A binder for this site has to cover exposed hydrophobic side chains while satisfying the charges and backbone groups scattered among them. The site spans helices, strands and loops of a DUF930 domain-containing protein from Mesorhizobium.

Target sequence: MIRPTEMLSAKTLADPRSRQARADLATLASDERMVQLCNLEAMDQIRKWRADFQPERVVPYAMVEETISATSITANGAAFRSRRNWYALKFTCELARDGESVTGFAFLVGDPVSREKWDELGLPAVH

Starting minibinder, 73 residues: ETVVERFERLARPYLRERVREILNDPSFPSDAARRRRIRRAYRNERLALFEFLVFKDYRRYSEEELLSIYFDL

The predicted pose of the binder on its target:
Amino acid sequence: MIRPTEMLSAKTLADPRSRQARADLATLASDERMVQLCNLEAMDQIRKWRADFQPERVVPYAMVEETISATSITANGAAFRSRRNWYALKFTCELARDGESVTGFAFLVGDPVSREKWDELGLPAVH
Amino acid sequence: ETVVERFERLARPYLRERVREILNDPSFPSDAARRRRIRRAYRNERLALFEFLVFKDYRRYSEEELLSIYFDL
């Protein structure tokens, strides 16, 4: 797995254009907020890792249910959307005790998810 | 109108239609399997739409464009 040393989602959320995103995150239940923060980190890290990816969506439970603890998410069967395709993704995501920021992240990008499986997995074909 | 309220307003007709399709699909082996698929559909749509509305520059798109992009409406 790739283990970046710099967390990127906090920088994205600090942008003045993310004011609405920060407000909406604050209204979510703890586990839902953790998922959104980890998904944002995943998208930012994958984009930085390889520019030919333009990640738009992450489904952490696409193929395998994720495990959520008080301060971490482990997704061994996630998928992400990029350039009209879905790709397999594994990640571990660690959050600060207050649940407001990502403090650790590791990921592995896998193969494209075959198109005939998208409906079964609930992965939209449109955008 | 907040982004959460906008999500609820835009997504509600679409989620109702998705649920109706699952309820009418005879291929499910049980009501439990059908309910599980409905919960998964709601999770997926809420997660995806929320990411779009929250993390994209939605000011570039009209509501009609957003409905077309996410709901094929």
């Amino acid at each position: 797995m790739i283990r970046p040393t710099e967390m990127l989602s906090a920088k994205t959320l600090a942008d003045p254009r993310s004011r609405q995103a920060r407000a909406d995150l604050a209204t979510l239940a703890s586990d839902e907020r953790m998922v959104q923060l980890c998904n944002l980190e995943a998208m930012d890290q994958i984009r930085k890792w390889r520019a030919d990816f333009q990640p738009e969506r992450v489904v952490p439970y696409a193929m395998v249910e994720e495990t959520i603890s008080a301060t971490s998410i482990t997704a061994n069967g996630a998928a992400f959307r990029s350039r009209r395709n879905w790709y397999a993704l594994k990640f571990t995501c660690e959050l600060a005790r207050d649940g407001e920021s990502v403090t650790g992240f590791a990921f592995l990008v896998g193969d494209p998810v075959s198109r005939e499986k998208w409906d079964e997995l609930g992965l939209p074909a449109v955008h | 109108e907040t982004v959460v309220e906008r999500f609820e307003r835009l997504a509600r007709p679409y989620l109702r239609e998705r649920v109706r399709e699952i309820l009418n699909d005879p291929s499910f082996p049980s009501d439990a399997a059908r309910r599980r698929r409905i919960r998964r559909a709601y999770r997926n749509e809420r997660l995806a739409l929320f990411e779009f509305l929250v993390f994209k520059d939605y000011r570039r798109y009209s509501e009609e464009e957003l409905l077309s992009i996410y709901f094929d409406l």

Every structure and effect on binding here is computed, not measured. Each design mutates the best so far, called the incumbent. Target residues are marked as such; all others belong to the binder.

## Design 1

In helix 2, L47 rests on target V59 and Y61, while E51 hydrogen-bonds to target N39 and the V58 backbone. True or false: L47F+E51V boosts predicted affinity?

False; it falls sharply, and no reliable pose emerges. Valine cannot make those hydrogen bonds, though phenylalanine may share the blame.

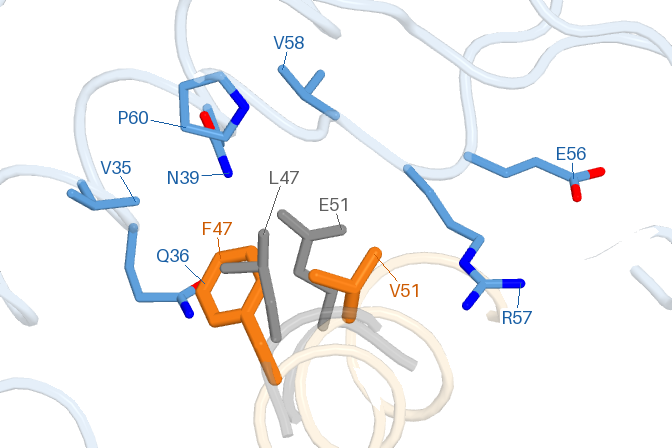
L47F+E51V on the earlier pose near target N39 and V58, with old side chains gray, new ones orange and target residues blue. These views use one predicted model apiece and draw its polar contacts as dashes; the text counts only contacts that most of the models share.

## Design 2

V4H+R43V+I69L alters all three helices. V4 has no steady contact, R43 meets target Y61, E65 and E66, and I69 touches target H127. Better, worse or a tie?

Far worse, in prediction, with no dependable placement. Losing R43's salt bridges to the two glutamates is a plausible cause.

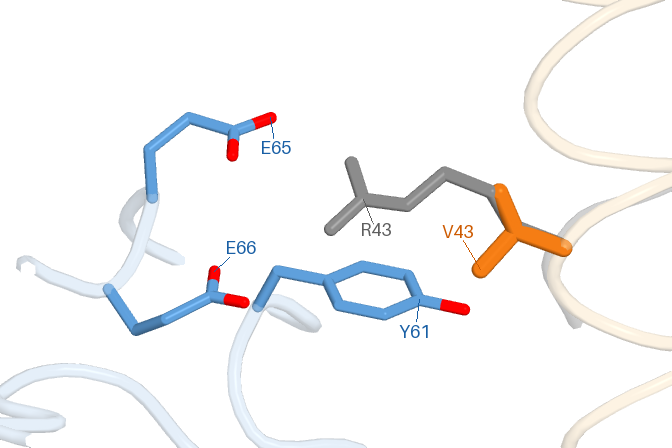
R43V on the earlier pose, beside target Y61, E65 and E66.

## Design 3

V54 in helix 2 touches target A21, and Y70 in helix 3 lies against target R57. How does V54I+Y70F rank against the incumbent?

Above it in predicted binding, so both mutations stay. I54 reaches target L25 as well as A21, while F70 only grazes target H127. F55 gains target L25 and Q36, suggesting that fuller packing helps.

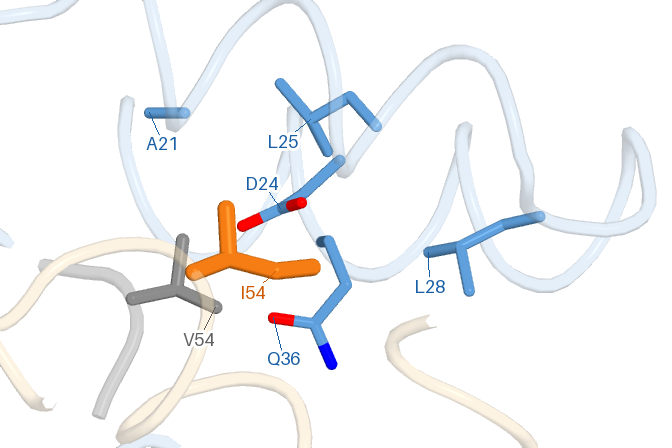
V54I near target A21 and L25.

## Design 4

N44 in helix 2 hydrogen-bonds to target Y61 and the G122 backbone; I54 sits against target A21 and L25. How does N44Q+I54W alter the interaction?

It is predicted to weaken greatly, leaving the pose uncertain. Glutamine may overshoot its partners, or tryptophan may be too bulky.

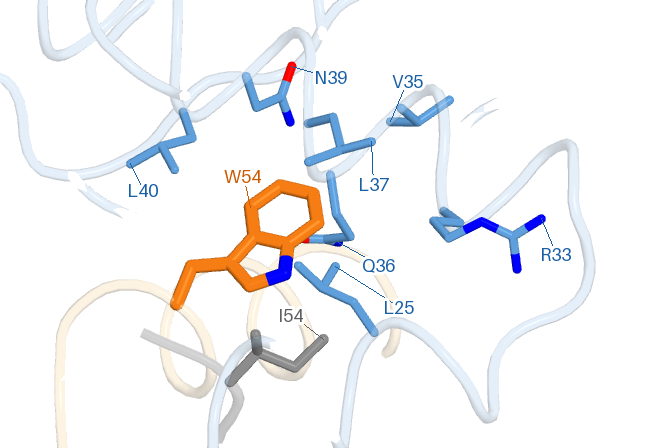
I54W on the earlier pose, among target L25, Q36 and L40.

## Design 5

L47Y+I54V+F70Y changes the leucine contacting target Q36, V59 and Y61, and reverts both retained mutations. Good idea or bad for binding?

Bad; predicted binding drops steeply. Without a trustworthy pose, contacts cannot explain this, and the effect of Y47 is entangled with the reversions.

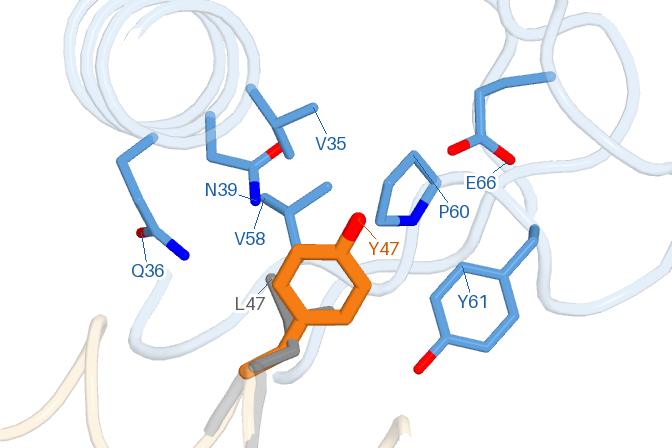
L47Y near target V35, Q36 and Y61.

## Design 6

R43 pairs with target E65 and E66, and both R43 and L47 lean on target Y61. True or false: R43M+L47G outperforms the incumbent?

False; it is predicted to underperform badly, with no settled pose. Methionine lacks the charge, while glycine removes packing and may loosen helix 2.

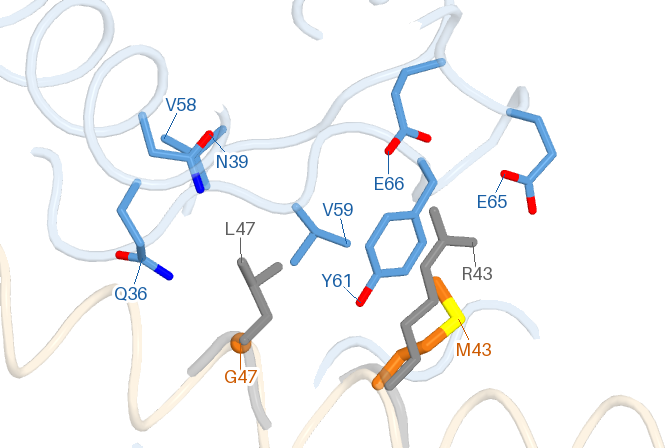
R43M+L47G on the earlier pose, near target Y61, E65 and E66.

## Design 7

Along helix 2, F55 covers target L25, Q36 and L40, while R37 and Y58 lack steady partners. Does R37N+F55T+Y58K raise affinity?

No; computed affinity plunges, and the binder cannot be reliably placed. Losing F55's broad hydrophobic ring is one likely reason.

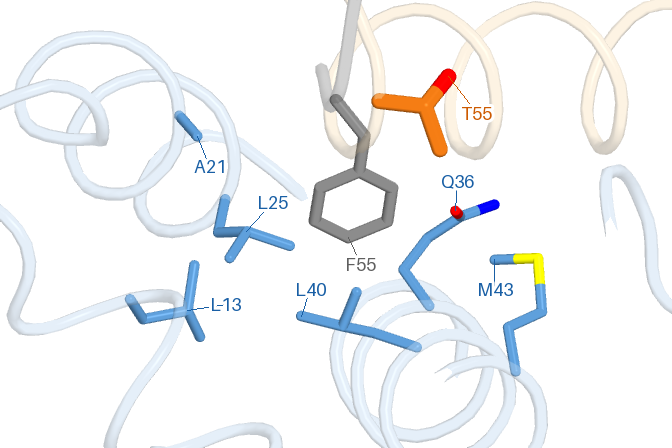
F55T on the earlier pose, near target L25, Q36 and L40.

## Design 8

I54 contacts target A21 and L25; R59, ending helix 2, has no steady partner. Is I54K+R59K better, worse or tied?

Much worse by prediction, without a credible pose. Placing a charge against that nonpolar patch is probably costly.

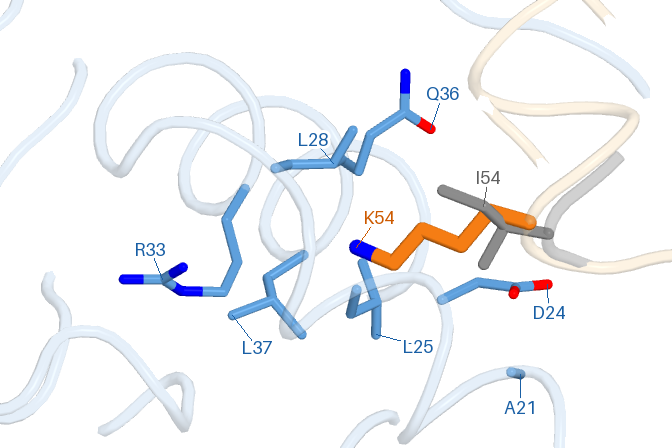
I54K on the earlier pose, near target A21 and L25.

## Design 9

L47 meets target Q36, V59 and Y61, R59 remains unengaged, and loop residue D72 brushes target V126. Where does L47Y+R59Y+D72G rank?

Far above the incumbent in predicted binding, and it takes over. The pose shifts, with Y47 against target E32, V35 and Y61. Y59 hydrogen-bonds to target D44 and lies along target R47, while G72's backbone bonds to target H127. Tyrosine suits such mixed surfaces, but Design 5 also contains L47Y, so any benefit from it probably depends on the accompanying residues.

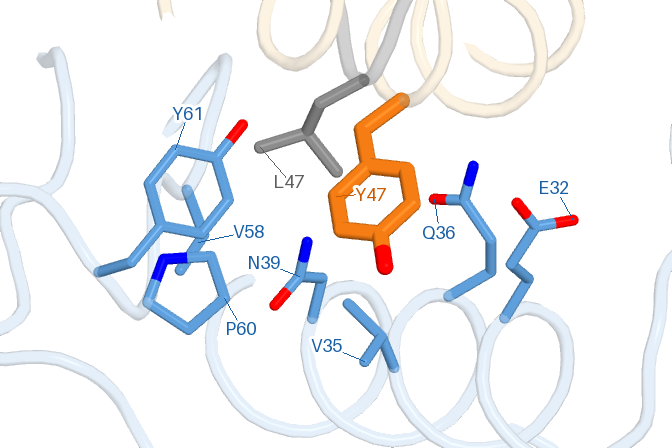
L47Y among target E32, V35 and Y61.

## Design 10

R18 in helix 1 has no steady contact, R43 bridges to target E65 and E66, and D57 in helix 2 skims target R17 and Q20. What does R18M+R43V+D57V do to the interaction?

It greatly diminishes the modelled interaction. V43 touches target E32, V57 meets target R17, and M18 grazes target G122. These apparently cannot replace the salt bridges, although R43V is not tested alone.

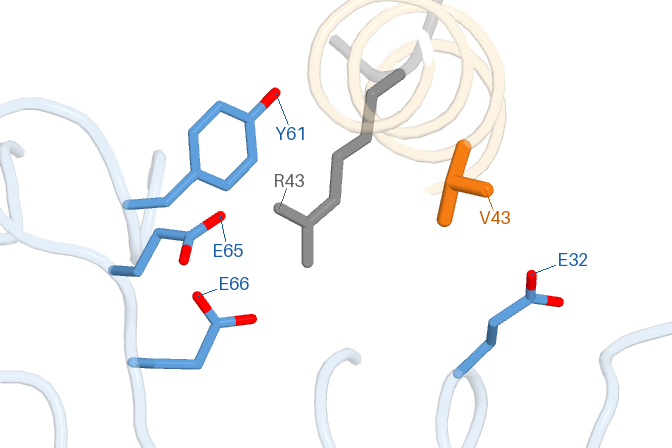
R43V with target E32, Y61, E65 and E66.

## Design 11

In helix 2, A48 lightly touches target R57, and I54 rests on target A21. Is A48V+I54V a good idea?

No; predicted binding drops heavily. Both valines make only glancing contact, Y47 loses its packing on target Y61, and E51 loses its bond to target V58. Branching at 48 or shortening at 54 may unseat the helix.

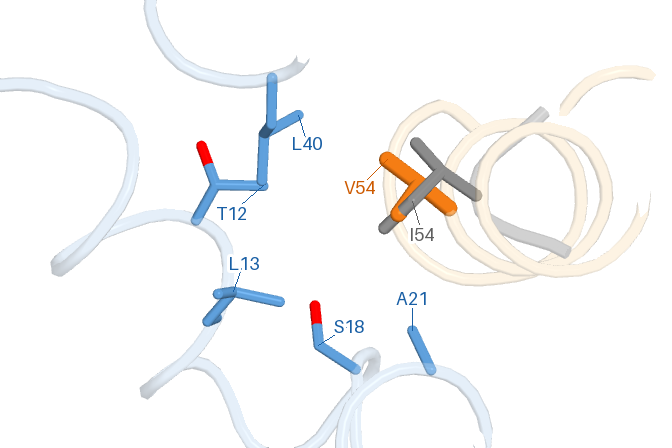
I54V near target T12, A21 and L40.

## Design 12

S68 in helix 3 hydrogen-bonds to target R81, and terminal L73 brushes target H127. True or false: S68E+L73N beats the incumbent?

False; it is predicted to underperform. E68 forms a salt bridge with target R84, and N73 finds no lasting partner. The new ion pair may not repay the lost hydrogen bonds.

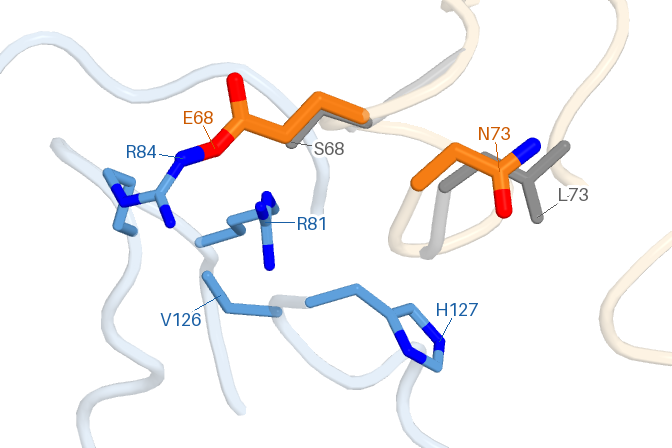
S68E+L73N near target R81, R84 and H127.

## Design 13

P13 in helix 1 makes no steady contact; R40 in helix 2 bonds to the backbone of target Y61, A62 and L121. Does P13A+R40N boost affinity?

Yes, predicted affinity rises, making this the incumbent. N40 keeps only packing against target Y61, but R39 gains a salt bridge to target E65, and F55 reaches target P55. A13, still unengaged, may steady its helix better than proline. Either mutation could be responsible.

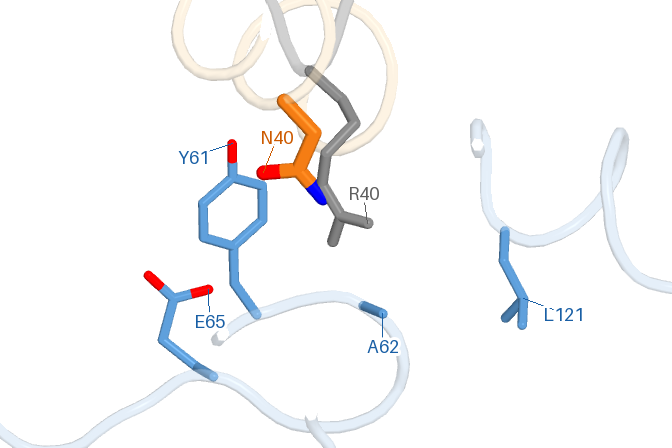
R40N beside target Y61, A62 and L121.

## Design 14

E8 in helix 1 lacks a steady partner, and D57 skims target R17 and Q20. Is E8R+D57M better, worse or a tie?

A predicted tie, so the incumbent stays. R8 pairs with target D24, while M57 remains peripheral. Exposed salt bridges often add little, because water competes for both charges.

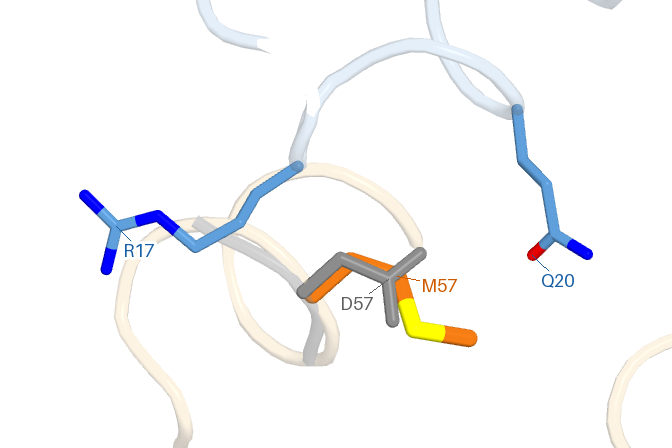
D57M near target R17 and Q20.

## Design 15

E8R+D57F+Y58N changes those same positions plus Y58, which lies on target T12 and D15 and bonds through its backbone to target R17. How does it rank?

Below the incumbent in computed binding. R8 grazes target D24, F57 meets target Q20, and N58 hydrogen-bonds to target S18 and the T12 backbone. Those bonds may be worth less than the ring's packing.

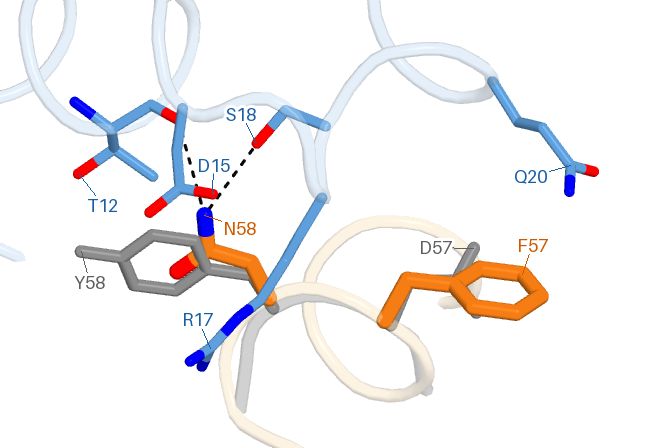
Y58N+D57F near target T12, S18 and Q20.

## Design 16

R39 pairs with target E65. E51 touches target M43, pairs with target R57 and bonds to the target V58 backbone. G72 brushes target A125 and H127. How does R39L+E51M+G72L change the interaction?

The predicted interaction weakens. L39 disengages, M51 nestles against target N39, L40 and M43, and L72 meets target A125. Extra nonpolar contact seems a poor exchange for matched charges.

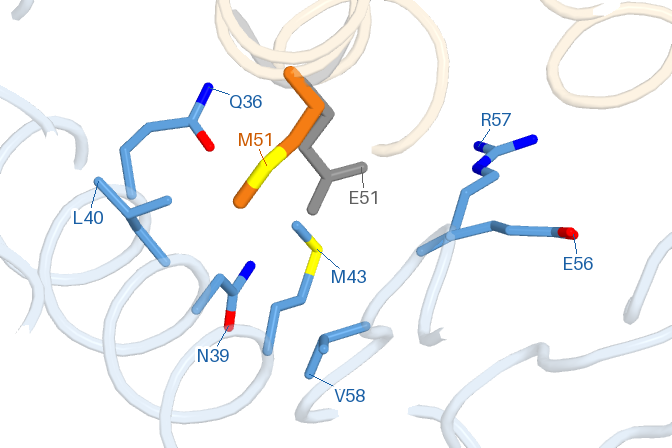
E51M among target N39, L40, M43 and R57.

## Design 17

R37 lies along target E120, L121 and G122, bonding to the backbone of target D119 and E120. D57 scarcely reaches target R17 and Q20. Is R37F+D57L good or bad for binding?

Bad; modelled binding falls a long way. F37 retains only target G122, and L57 meets target Q20. Phenylalanine cannot donate hydrogen bonds, which probably contributes.

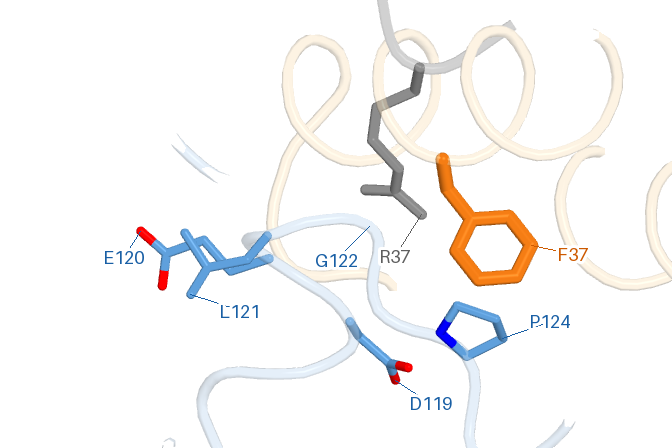
R37F beside target D119, E120 and G122.

## Design 18

F50 in helix 2 spreads across target L13, A21, L25, Q36 and L40, and I54 touches target A21. True or false: F50V+I54T outperforms the incumbent?

False; it is predicted to fall far behind. V50 contacts target D24, L25 and Q36, and T54 meets target L40. The smaller side chains probably leave the hydrophobic patch underfilled.

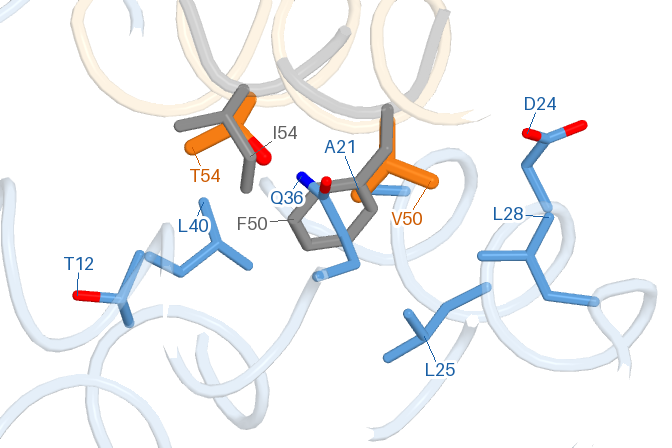
F50V+I54T near target A21, L25 and L40.

## What the target wants

Design 13 is the overall best, predicted to bind far better than the start. It carries P13A+R40N+L47Y+V54I+R59Y+Y70F+D72G.

Final sequence: ETVVERFERLARAYLRERVREILNDPSFPSDAARRRRIRNAYRNERYALFEFLIFKDYYRYSEEELLSIFFGL

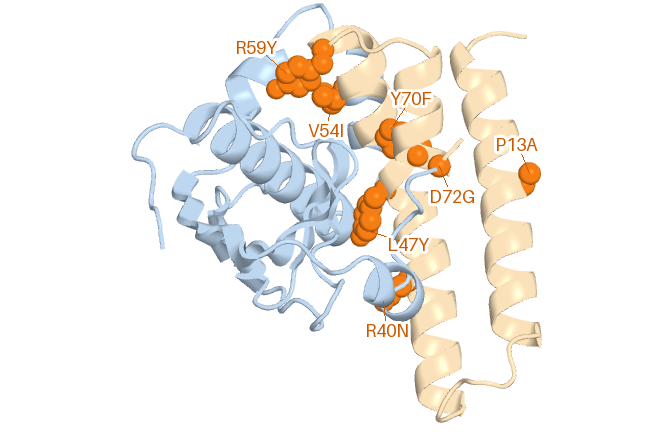
The final complex, with the target pale blue, the binder pale orange and side chains differing from the start as orange spheres.

Helix 2 carries most of the interface, although grouped mutations make each position's preference an inference. The predictions favor a hydrophobic center: F50 over target L13, L25 and L40, I54 on target A21, and F55 on target M43 and P55. With I54 present, they favor tyrosines at 47, 58 and 59, where the surface is more polar.

Around that center, they favor matched polar groups: R43 facing target E65 and E66, E51 engaging target R57 and V58, and R37 and N44 bonding to the target backbone. Arginine is dispensable at 40, at least alongside A13.

The changes to avoid, by these predictions, are shrinking the central rings, making position 54 smaller, charged or very bulky, and trading well-paired charges for hydrophobic side chains.